Engineer: The target is a permuted papain-like amidase of the YaeF/Yiix C92 family, from Gammaproteobacteria.

Target sequence: MNSLCRWALTALLCMGLAITAYEGRQPQALPTLPGQRLSPSSLAVGDWLFRLGTSTDSRIVEQVSGSRFSHVGMVVATTPTVLIVHATTDDDPAHPNQVLLTPLDEFLKPDMARHFAVARPTFLNPEQKERIAQYLKSTLGRTFVLEPRDKPHLYCTTLLAEAIATQLPSFAPRWTSLDVPVFRGDYLFPQAFADYPGLEWIYRQ

Starting nanobody, numbered sequentially: QVQLVESGGGLVQAGGSLRLSCAASGFTFSSAFAAWYRQAPGKEREWVAAIYNRRNYIKYADSVKGRFTISRDNAKNTVYLQMNSLKPEDTAVYYCYVINRGDYWGQGTQVTVSA

Backbone model:
Amino acid sequence: MNSLCRWALTALLCMGLAITAYEGRQPQALPTLPGQRLSPSSLAVGDWLFRLGTSTDSRIVEQVSGSRFSHVGMVVATTPTVLIVHATTDDDPAHPNQVLLTPLDEFLKPDMARHFAVARPTFLNPEQKERIAQYLKSTLGRTFVLEPRDKPHLYCTTLLAEAIATQLPSFAPRWTSLDVPVFRGDYLFPQAFADYPGLEWIYRQ
Amino acid sequence: QVQLVESGGGLVQAGGSLRLSCAASGFTFSSAFAAWYRQAPGKEREWVAAIYNRRNYIKYADSVKGRFTISRDNAKNTVYLQMNSLKPEDTAVYYCYVINRGDYWGQGTQVTVSA
Repeated sequence: MNSLCRWALTALLCMGLAITAYEGRQPQALPTLPGQRLSPSSLAVGDWLFRLGTSTDSRIVEQVSGSRFSHVGMVVATTPTVLIVHATTDDDPAHPNQVLLTPLDEFLKPDMARHFAVARPTFLNPEQKERIAQYLKSTLGRTFVLEPRDKPHLYCTTLLAEAIATQLPSFAPRWTSLDVPVFRGDYLFPQAFADYPGLEWIYRQ
Repeated sequence: QVQLVESGGGLVQAGGSLRLSCAASGFTFSSAFAAWYRQAPGKEREWVAAIYNRRNYIKYADSVKGRFTISRDNAKNTVYLQMNSLKPEDTAVYYCYVINRGDYWGQGTQVTVSA
């Protein structure tokens, strides 16, 4: 009893200090870390870009749920610049709630991506990756729809799963059952992609 | 169906200028990603310039920076490439490339720069 109370008080105090320090620093313009950034030349068509949103509440919820990422897109071109296709809500205020084509430097802007990672699926060959990229480009402008598996849906993970399935019908990332207010049913989280076997990690952290 | 028609190619002396046009039908450039590519004989196709309607996102290949300018006219549904201070090395077939609900290539227009 007394040891558990001391541990609980110590944990609460440490969390409070960490949250306060984090919140006090997060609103400022984030400086670019020199020399340690992802090189765009290391990216290839078919690479998966994961990001974690900048909301403190999103971070806490995702740590509790075990998810490290809130969003995922796929590289569809590397010239003239790296271009990503993703189904999203607010990346472009002029084009909300739809499938977008987004340059890498805008996809990873500090106000959209607190943390990011890049994975390369090794279970797809270059021709399959090109066909998946062509499929994704054809979906630009389709409406973002966050609904459970048994209803019409189109969000970041389900878009990529749909596209990959055109080349690999056995592609089966794990769906997660939720039973909370507003979100009842099976949903596909970015972590299901990050946990998928056969990934080469190009960049992580 | 989407069609892209390039025009404005031709023969010009080194140091001269040309303006290429890419007219689109079947979609609107206002939300499109557009680029110019070129292919010289015996070489691979290479990127030249790109424009995307978000926040004046414009990029150039190093070999053409300061000489070429990409622009768009949404009313005419057309993308342009203004090519100044042309060099013999710029001799190629120039292709328009557009991403908007799919990706599309034009048929190409020949640019020849004589010494």

Analyst: Nothing here has been made or assayed, so every structure and binding effect is a prediction.

Engineer: The first step pairs p.Ala50Val in CDR2 with p.Arg101Lys in CDR3. Ala50 rests on target Pro80, while Arg101 grazes target Lys137, Ser138, Leu140 and Gly141. What happens?

Analyst: The pair is predicted to strengthen binding and becomes the parent, the design to beat. Val50 stays on Pro80, Lys101 remains peripheral, and binder Asp103 loses a hydrogen bond to target Gln134. Valine may fill the space beside the proline better, though neither replacement is isolated.

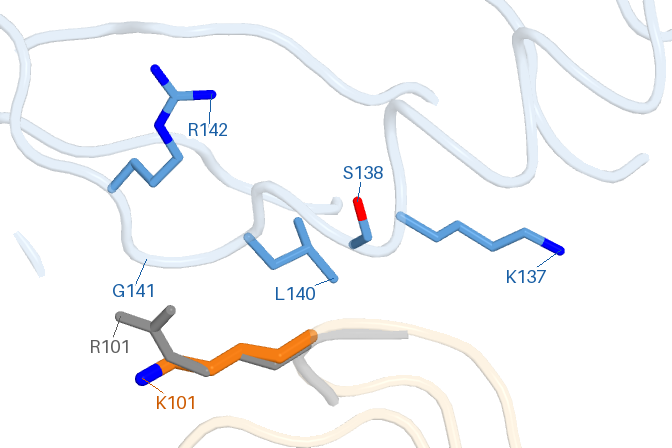
Binder p.Arg101Lys near target Lys137, Ser138 and Leu140, with the old side chain gray, the new one orange and target residues blue. The close-ups each come from a single predicted structure, whose polar contacts are dashed; the text counts only contacts that most of the models share.

Engineer: What about p.Gly102Asp with p.Asp103Tyr in CDR3? Gly102 makes a backbone-to-backbone hydrogen bond with target Lys137, and Asp103 forms a salt bridge with that lysine.

Analyst: They are expected to hurt badly, leaving no reliable binding pose. Tyrosine cannot supply the charge, and aspartate may not accommodate glycine's backbone shape.

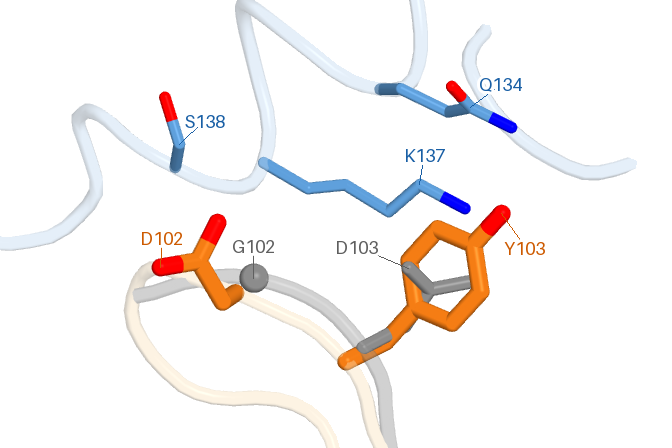
Binder p.Gly102Asp and p.Asp103Tyr overlaid on the parent's pose, near target Gln134, Lys137 and Ser138.

Engineer: Next are p.Phe33Leu in CDR1 and p.Asp103Met. Phe33 lies against target Pro80, Leu83 and Leu101, and Asp103 pairs with target Lys137.

Analyst: Predicted binding weakens sharply, and the placement becomes uncertain. Leucine is still hydrophobic, whereas methionine gives up the charge, so the missing salt bridge is a plausible cause.

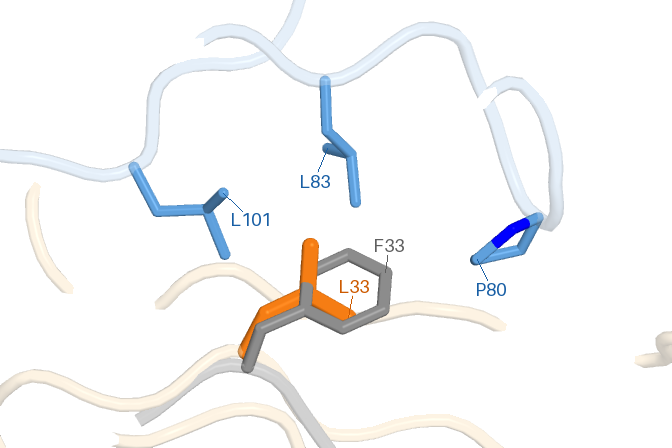
Binder p.Phe33Leu beside target Pro80, Leu83 and Leu101.

Engineer: And p.Tyr52Leu in CDR2 with p.Ile99Asn in CDR3? Tyr52 hydrogen-bonds to target Leu101's backbone and contacts that residue and target Pro103. Ile99 touches target Leu101 and Lys137.

Analyst: This is predicted to be strongly deleterious, with no dependable pose. Leucine's side chain cannot hydrogen-bond, and asparagine brings polarity to a greasy spot; either could matter.

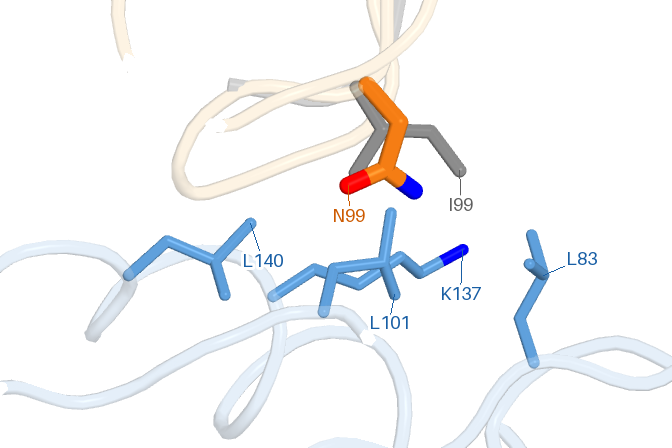
Binder p.Ile99Asn overlaid on the parent's pose, near target Leu83, Leu101 and Lys137.

Engineer: Consider p.Arg54Asn in CDR2 with p.Asp103Ile. The old residues form salt bridges with target Asp92 and Lys137, respectively.

Analyst: A large loss of binding is predicted, and the nanobody finds no convincing position. Removing both charge pairs may explain it.

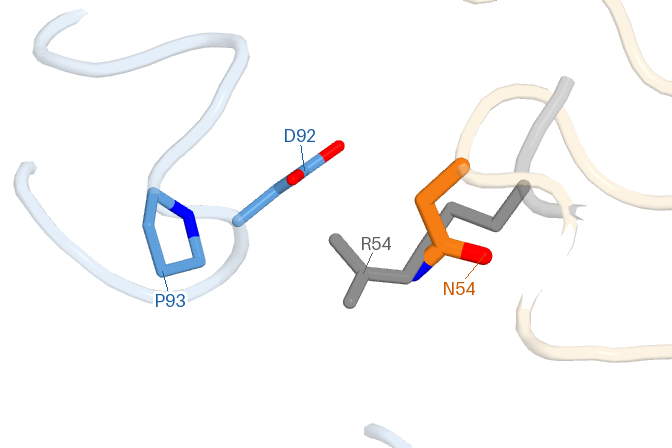
Binder p.Arg54Asn near target Asp92 and Pro93.

Engineer: How do p.Ile99Gln and p.Asp103Tyr fare? Both old residues contact target Lys137, and Ile99 also reaches target Leu101.

Analyst: Together they are expected to hurt severely, again without a trustworthy pose. The lysine presumably loses both hydrophobic cover for its stem and a countercharge for its tip.

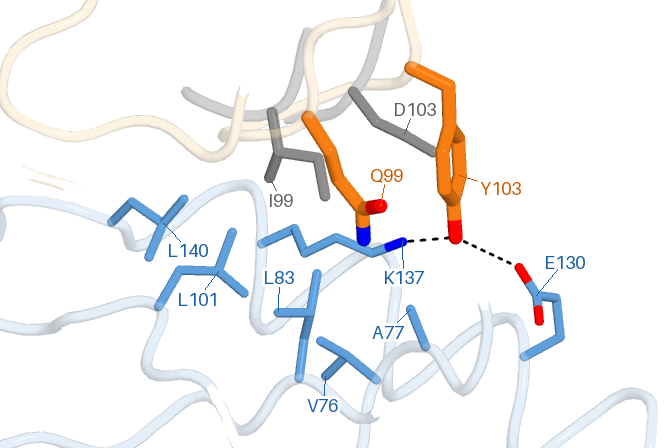
Binder p.Ile99Gln and p.Asp103Tyr with target Leu83, Leu101, Lys137 and Leu140.

Engineer: Now p.Phe33Leu comes with p.Tyr57Trp in CDR2. Phe33 covers target Pro80, Leu83 and Leu101; Tyr57 hydrogen-bonds to target Thr81 and lies against it and Pro103.

Analyst: This step is predicted to be beneficial, and both replacements enter the parent. Leu33 keeps the same partners. Trp57 gives up the Thr81 hydrogen bond but extends its packing to target Asp105 and Glu106, hydrogen-bonding to Asp105. The broader ring may drive the gain. Leu33's compatibility also points to p.Asp103Met as the earlier problem.

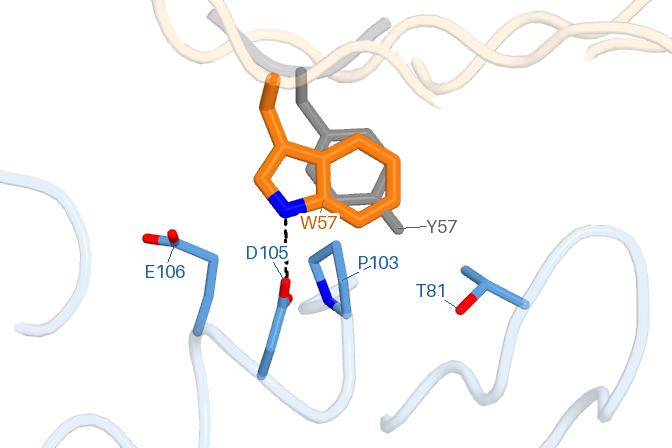
Binder p.Tyr57Trp beside target Thr81, Pro103, Asp105 and Glu106.

Engineer: What of p.Tyr52Met with p.Arg54Leu? Tyr52 bonds to target Leu101's backbone. In this parent, Arg54 pairs with target Glu106 and sits near the like charge of target Lys109.

Analyst: The predicted effect is neutral, so the parent stays. Met52 loses the hydrogen bond but packs against target Leu83, Leu101 and Pro103. Leu54 contacts target Asp92, Pro103 and Glu106, while binder Arg55 takes over the salt bridge. These gains may offset the losses.

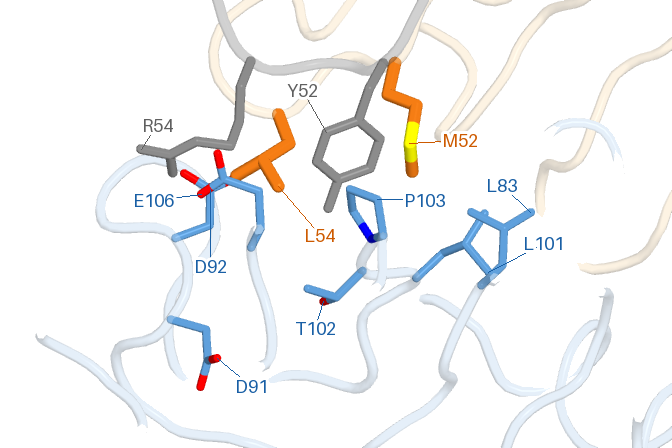
Binder p.Tyr52Met and p.Arg54Leu among target Leu83, Asp92, Leu101, Pro103 and Glu106.

Engineer: Take p.Ala35Leu, in CDR1, with p.Asp103Trp. Ala35 touches target Pro80, and Asp103 pairs with target Lys137.

Analyst: They are predicted to weaken binding greatly, and no clear pose emerges. Added bulk could crowd either site, and the salt bridge is again impossible.

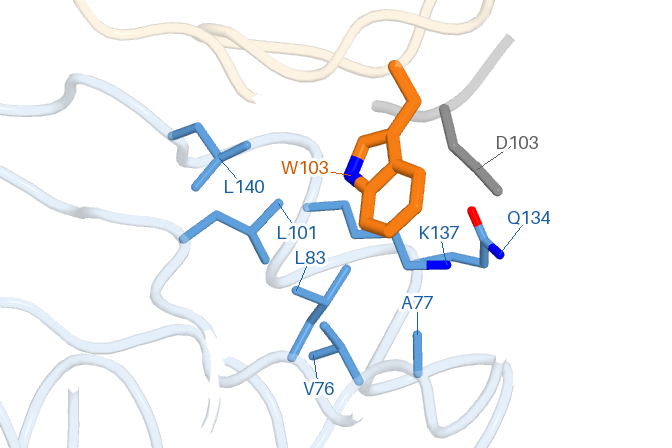
Binder p.Asp103Trp near target Leu101, Gln134 and Lys137.

Engineer: Then come p.Asn53Gln in CDR2 and p.Gly102Glu. Asn53 only brushes target Asp92 and His95; Gly102 bonds to target Lys137's backbone.

Analyst: That combination is expected to hurt. Gln53 stays marginal, Glu102 makes no lasting contact, and binder Asp103 stops packing against Lys137. Losing glycine may reshape the loop.

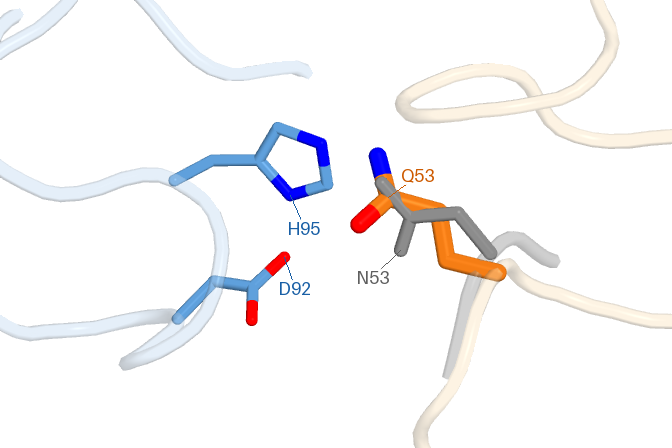
Binder p.Asn53Gln near target Asp92 and His95.

Engineer: What about p.Tyr52Leu with p.Asp103Asn? Tyr52 engages target Leu101 and Pro103, and Asp103 engages target Lys137.

Analyst: The prediction is strongly deleterious. Leu52 retains only Pro103. Asn103 hydrogen-bonds to Lys137, but the salt bridge and binder Gly102's backbone bond disappear. A neutral amide may be a poor stand-in for the acid, although Leu52 could share the blame.

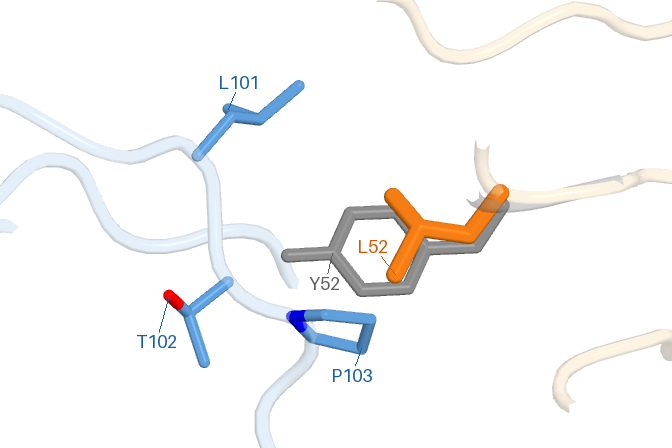
Binder p.Tyr52Leu beside target Leu101, Thr102 and Pro103.

Engineer: And p.Lys101Arg with p.Gly102Glu? Lys101 now leans on target Leu140, while Gly102 holds target Lys137's backbone.

Analyst: Binding is predicted to weaken. Arg101 adds a hydrogen bond to Leu140's backbone, but Glu102 again lacks a stable contact and binder Asp103 loses its packing on Lys137. The repeated pattern suggests glutamate disturbs this loop.

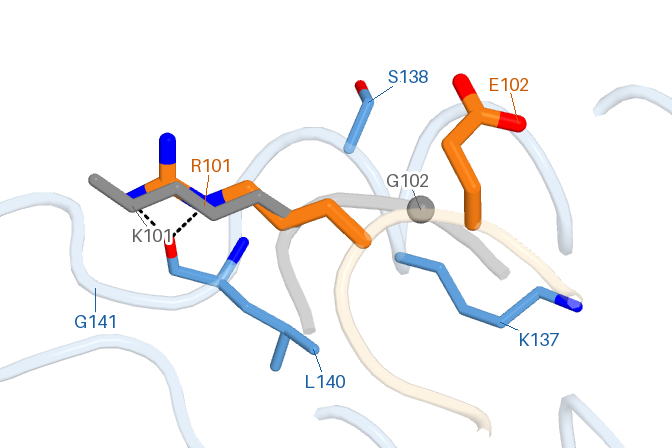
Binder p.Lys101Arg and p.Gly102Glu near target Lys137, Ser138 and Leu140.

Engineer: Here are p.Leu33Phe and p.Ile99Tyr. Leu33 meets target Pro80, Leu83 and Leu101; Ile99 meets target Leu101 and Lys137.

Analyst: Expect them to hurt considerably, as the model yields no credible pose. Phenylalanine fitted in earlier parents, so Tyr99 is the likelier problem, perhaps through crowding.

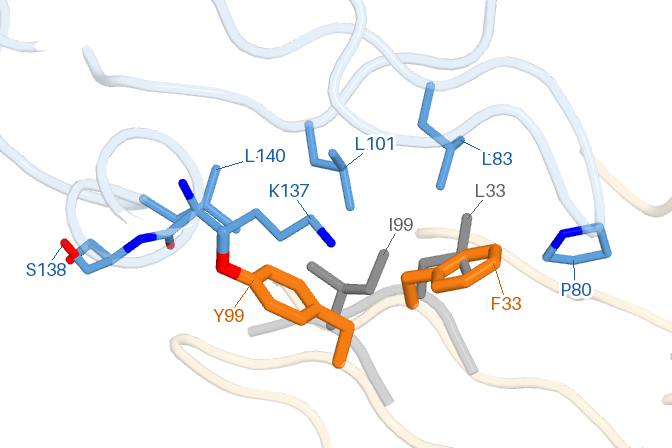
Binder p.Leu33Phe and p.Ile99Tyr among target Pro80, Leu83, Leu101 and Lys137.

Engineer: How about p.Leu33Gln with p.Tyr52Phe? Leu33 covers that same hydrophobic patch, and Tyr52 bonds to target Leu101's backbone.

Analyst: The pair is predicted to be deleterious. Gln33 keeps only Leu101. Phe52 packs against target Leu83, Leu101 and Pro103 but has no hydroxyl to bond with. Thinner coverage of the patch and the missing bond may both contribute.

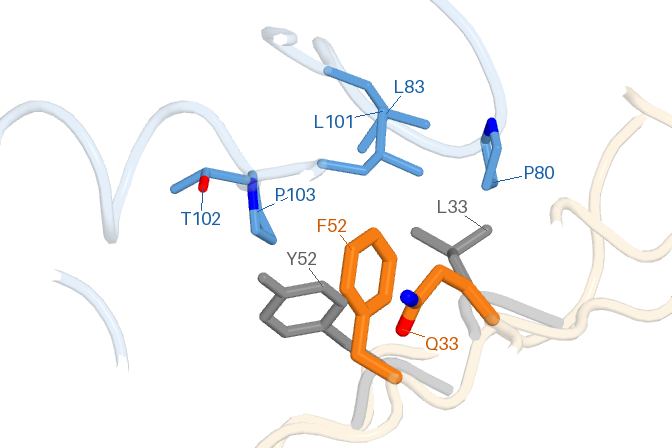
Binder p.Leu33Gln and p.Tyr52Phe among target Pro80, Leu83, Leu101 and Pro103.

Engineer: What follows from p.Tyr52Arg with p.Arg54Leu? Tyr52 contacts target Leu101 and Pro103, and Arg54 pairs with target Glu106.

Analyst: Weaker binding is predicted. Arg52 touches only Pro103, and Leu54 only target Asp92. Since Leu54 with Met52 is neutral, arginine seems less suited than methionine to this hydrophobic surface.

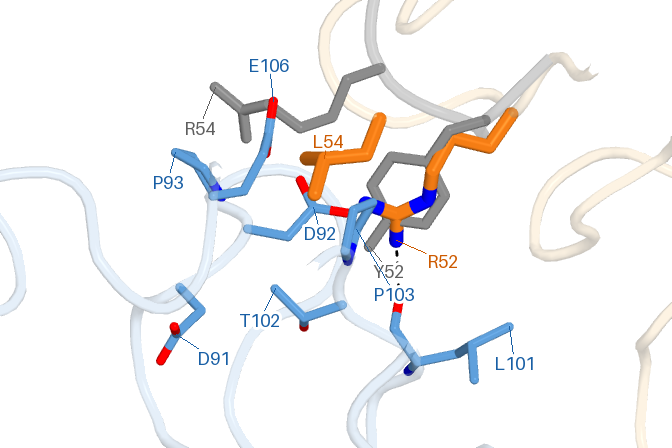
Binder p.Tyr52Arg and p.Arg54Leu near target Asp92, Leu101, Pro103 and Glu106.

Engineer: Now p.Tyr52Phe accompanies p.Lys101Arg. Tyr52 bonds to target Leu101's backbone, and Lys101 rests on target Leu140.

Analyst: This is expected to hurt substantially. Phe52 keeps its packing but loses the bond, Arg101 gains one to Leu140's backbone, and binder Leu33 slips off target Pro80. These modest shifts do not readily explain so large a drop.

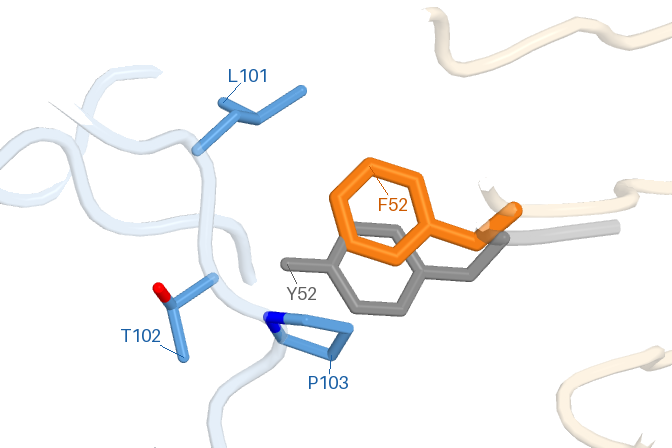
Binder p.Tyr52Phe beside target Leu101, Thr102 and Pro103.

Engineer: And p.Asn53His with p.Lys101Glu? Asn53 skims target Asp92 and His95, while Lys101 contacts target Leu140.

Analyst: They are predicted to weaken binding. His53 hydrogen-bonds to Asp92 and packs against His95, but Glu101 hardly reaches Leu140, and binder Leu33 leaves target Pro80. The lost hydrophobic contacts may outweigh the new ones.

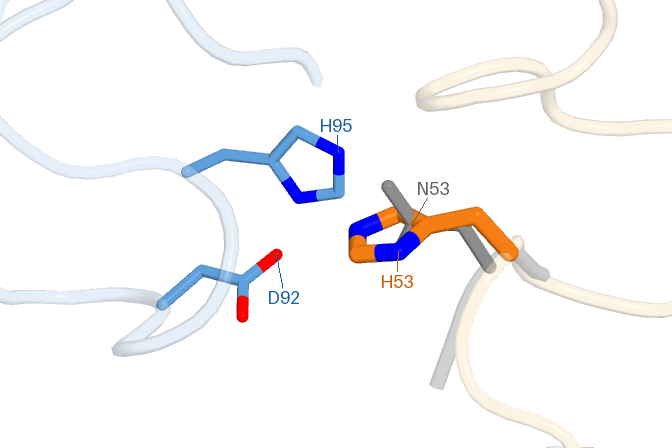
Binder p.Asn53His near target Asp92 and His95.

Engineer: What about p.Tyr52His with p.Asn100Asp in CDR3? Tyr52 packs on target Leu101 and Pro103 and bonds to the leucine's backbone; Asn100 just grazes target Leu140.

Analyst: This step is expected to help and becomes the parent. His52 preserves the backbone bond and the Pro103 contact, while Asp100 has no persistent partner. Histidine plausibly fits as a compact ring that can donate a hydrogen bond, but no new contact accounts for the gain.

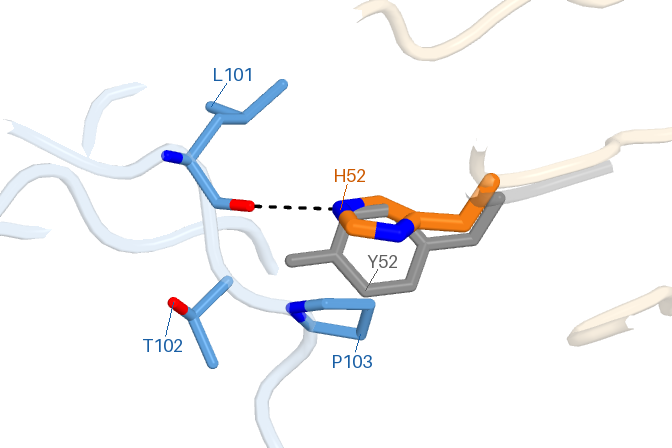
Binder p.Tyr52His beside target Leu101, Thr102 and Pro103.

Engineer: Which design is best overall?

Analyst: That last parent, which carries p.Phe33Leu, p.Ala50Val, p.Tyr52His, p.Tyr57Trp, p.Asn100Asp and p.Arg101Lys. It is predicted to bind far better than the start, with a confidently modelled interface.

Final sequence: QVQLVESGGGLVQAGGSLRLSCAASGFTFSSALAAWYRQAPGKEREWVAVIHNRRNWIKYADSVKGRFTISRDNAKNTVYLQMNSLKPEDTAVYYCYVIDKGDYWGQGTQVTVSA

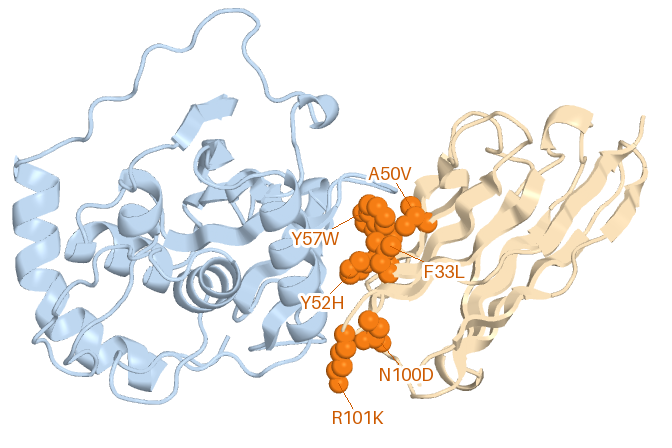
The whole final complex, with the target pale blue, the binder pale orange and side chains that differ from the start as orange spheres.

Engineer: So what does this target want from a binder?

Analyst: The predictions favor hydrophobic cover for target Pro80, Leu83 and Leu101, supplied by binder Leu33, Val50, Ile99 and framework Trp47, with framework Tyr37 hydrogen-bonding to target Thr79. At binder position 52 they favor a ring that bonds to target Leu101's backbone, though methionine is tolerated alongside Leu54. Binder Trp57 and Lys59 suit target Asp105, through a hydrogen bond and a salt bridge. Target Lys137 is best met by binder Ile99, Gly102 and the acidic Asp103.

Every replacement came paired, so individual verdicts are inferences. Still, the predictions argue against removing the binder's charge at 103, replacing its glycine at 102 with an acid, or putting polar or bulky residues at 99, and more tentatively against glutamine at 33 or leucine, phenylalanine or arginine at 52.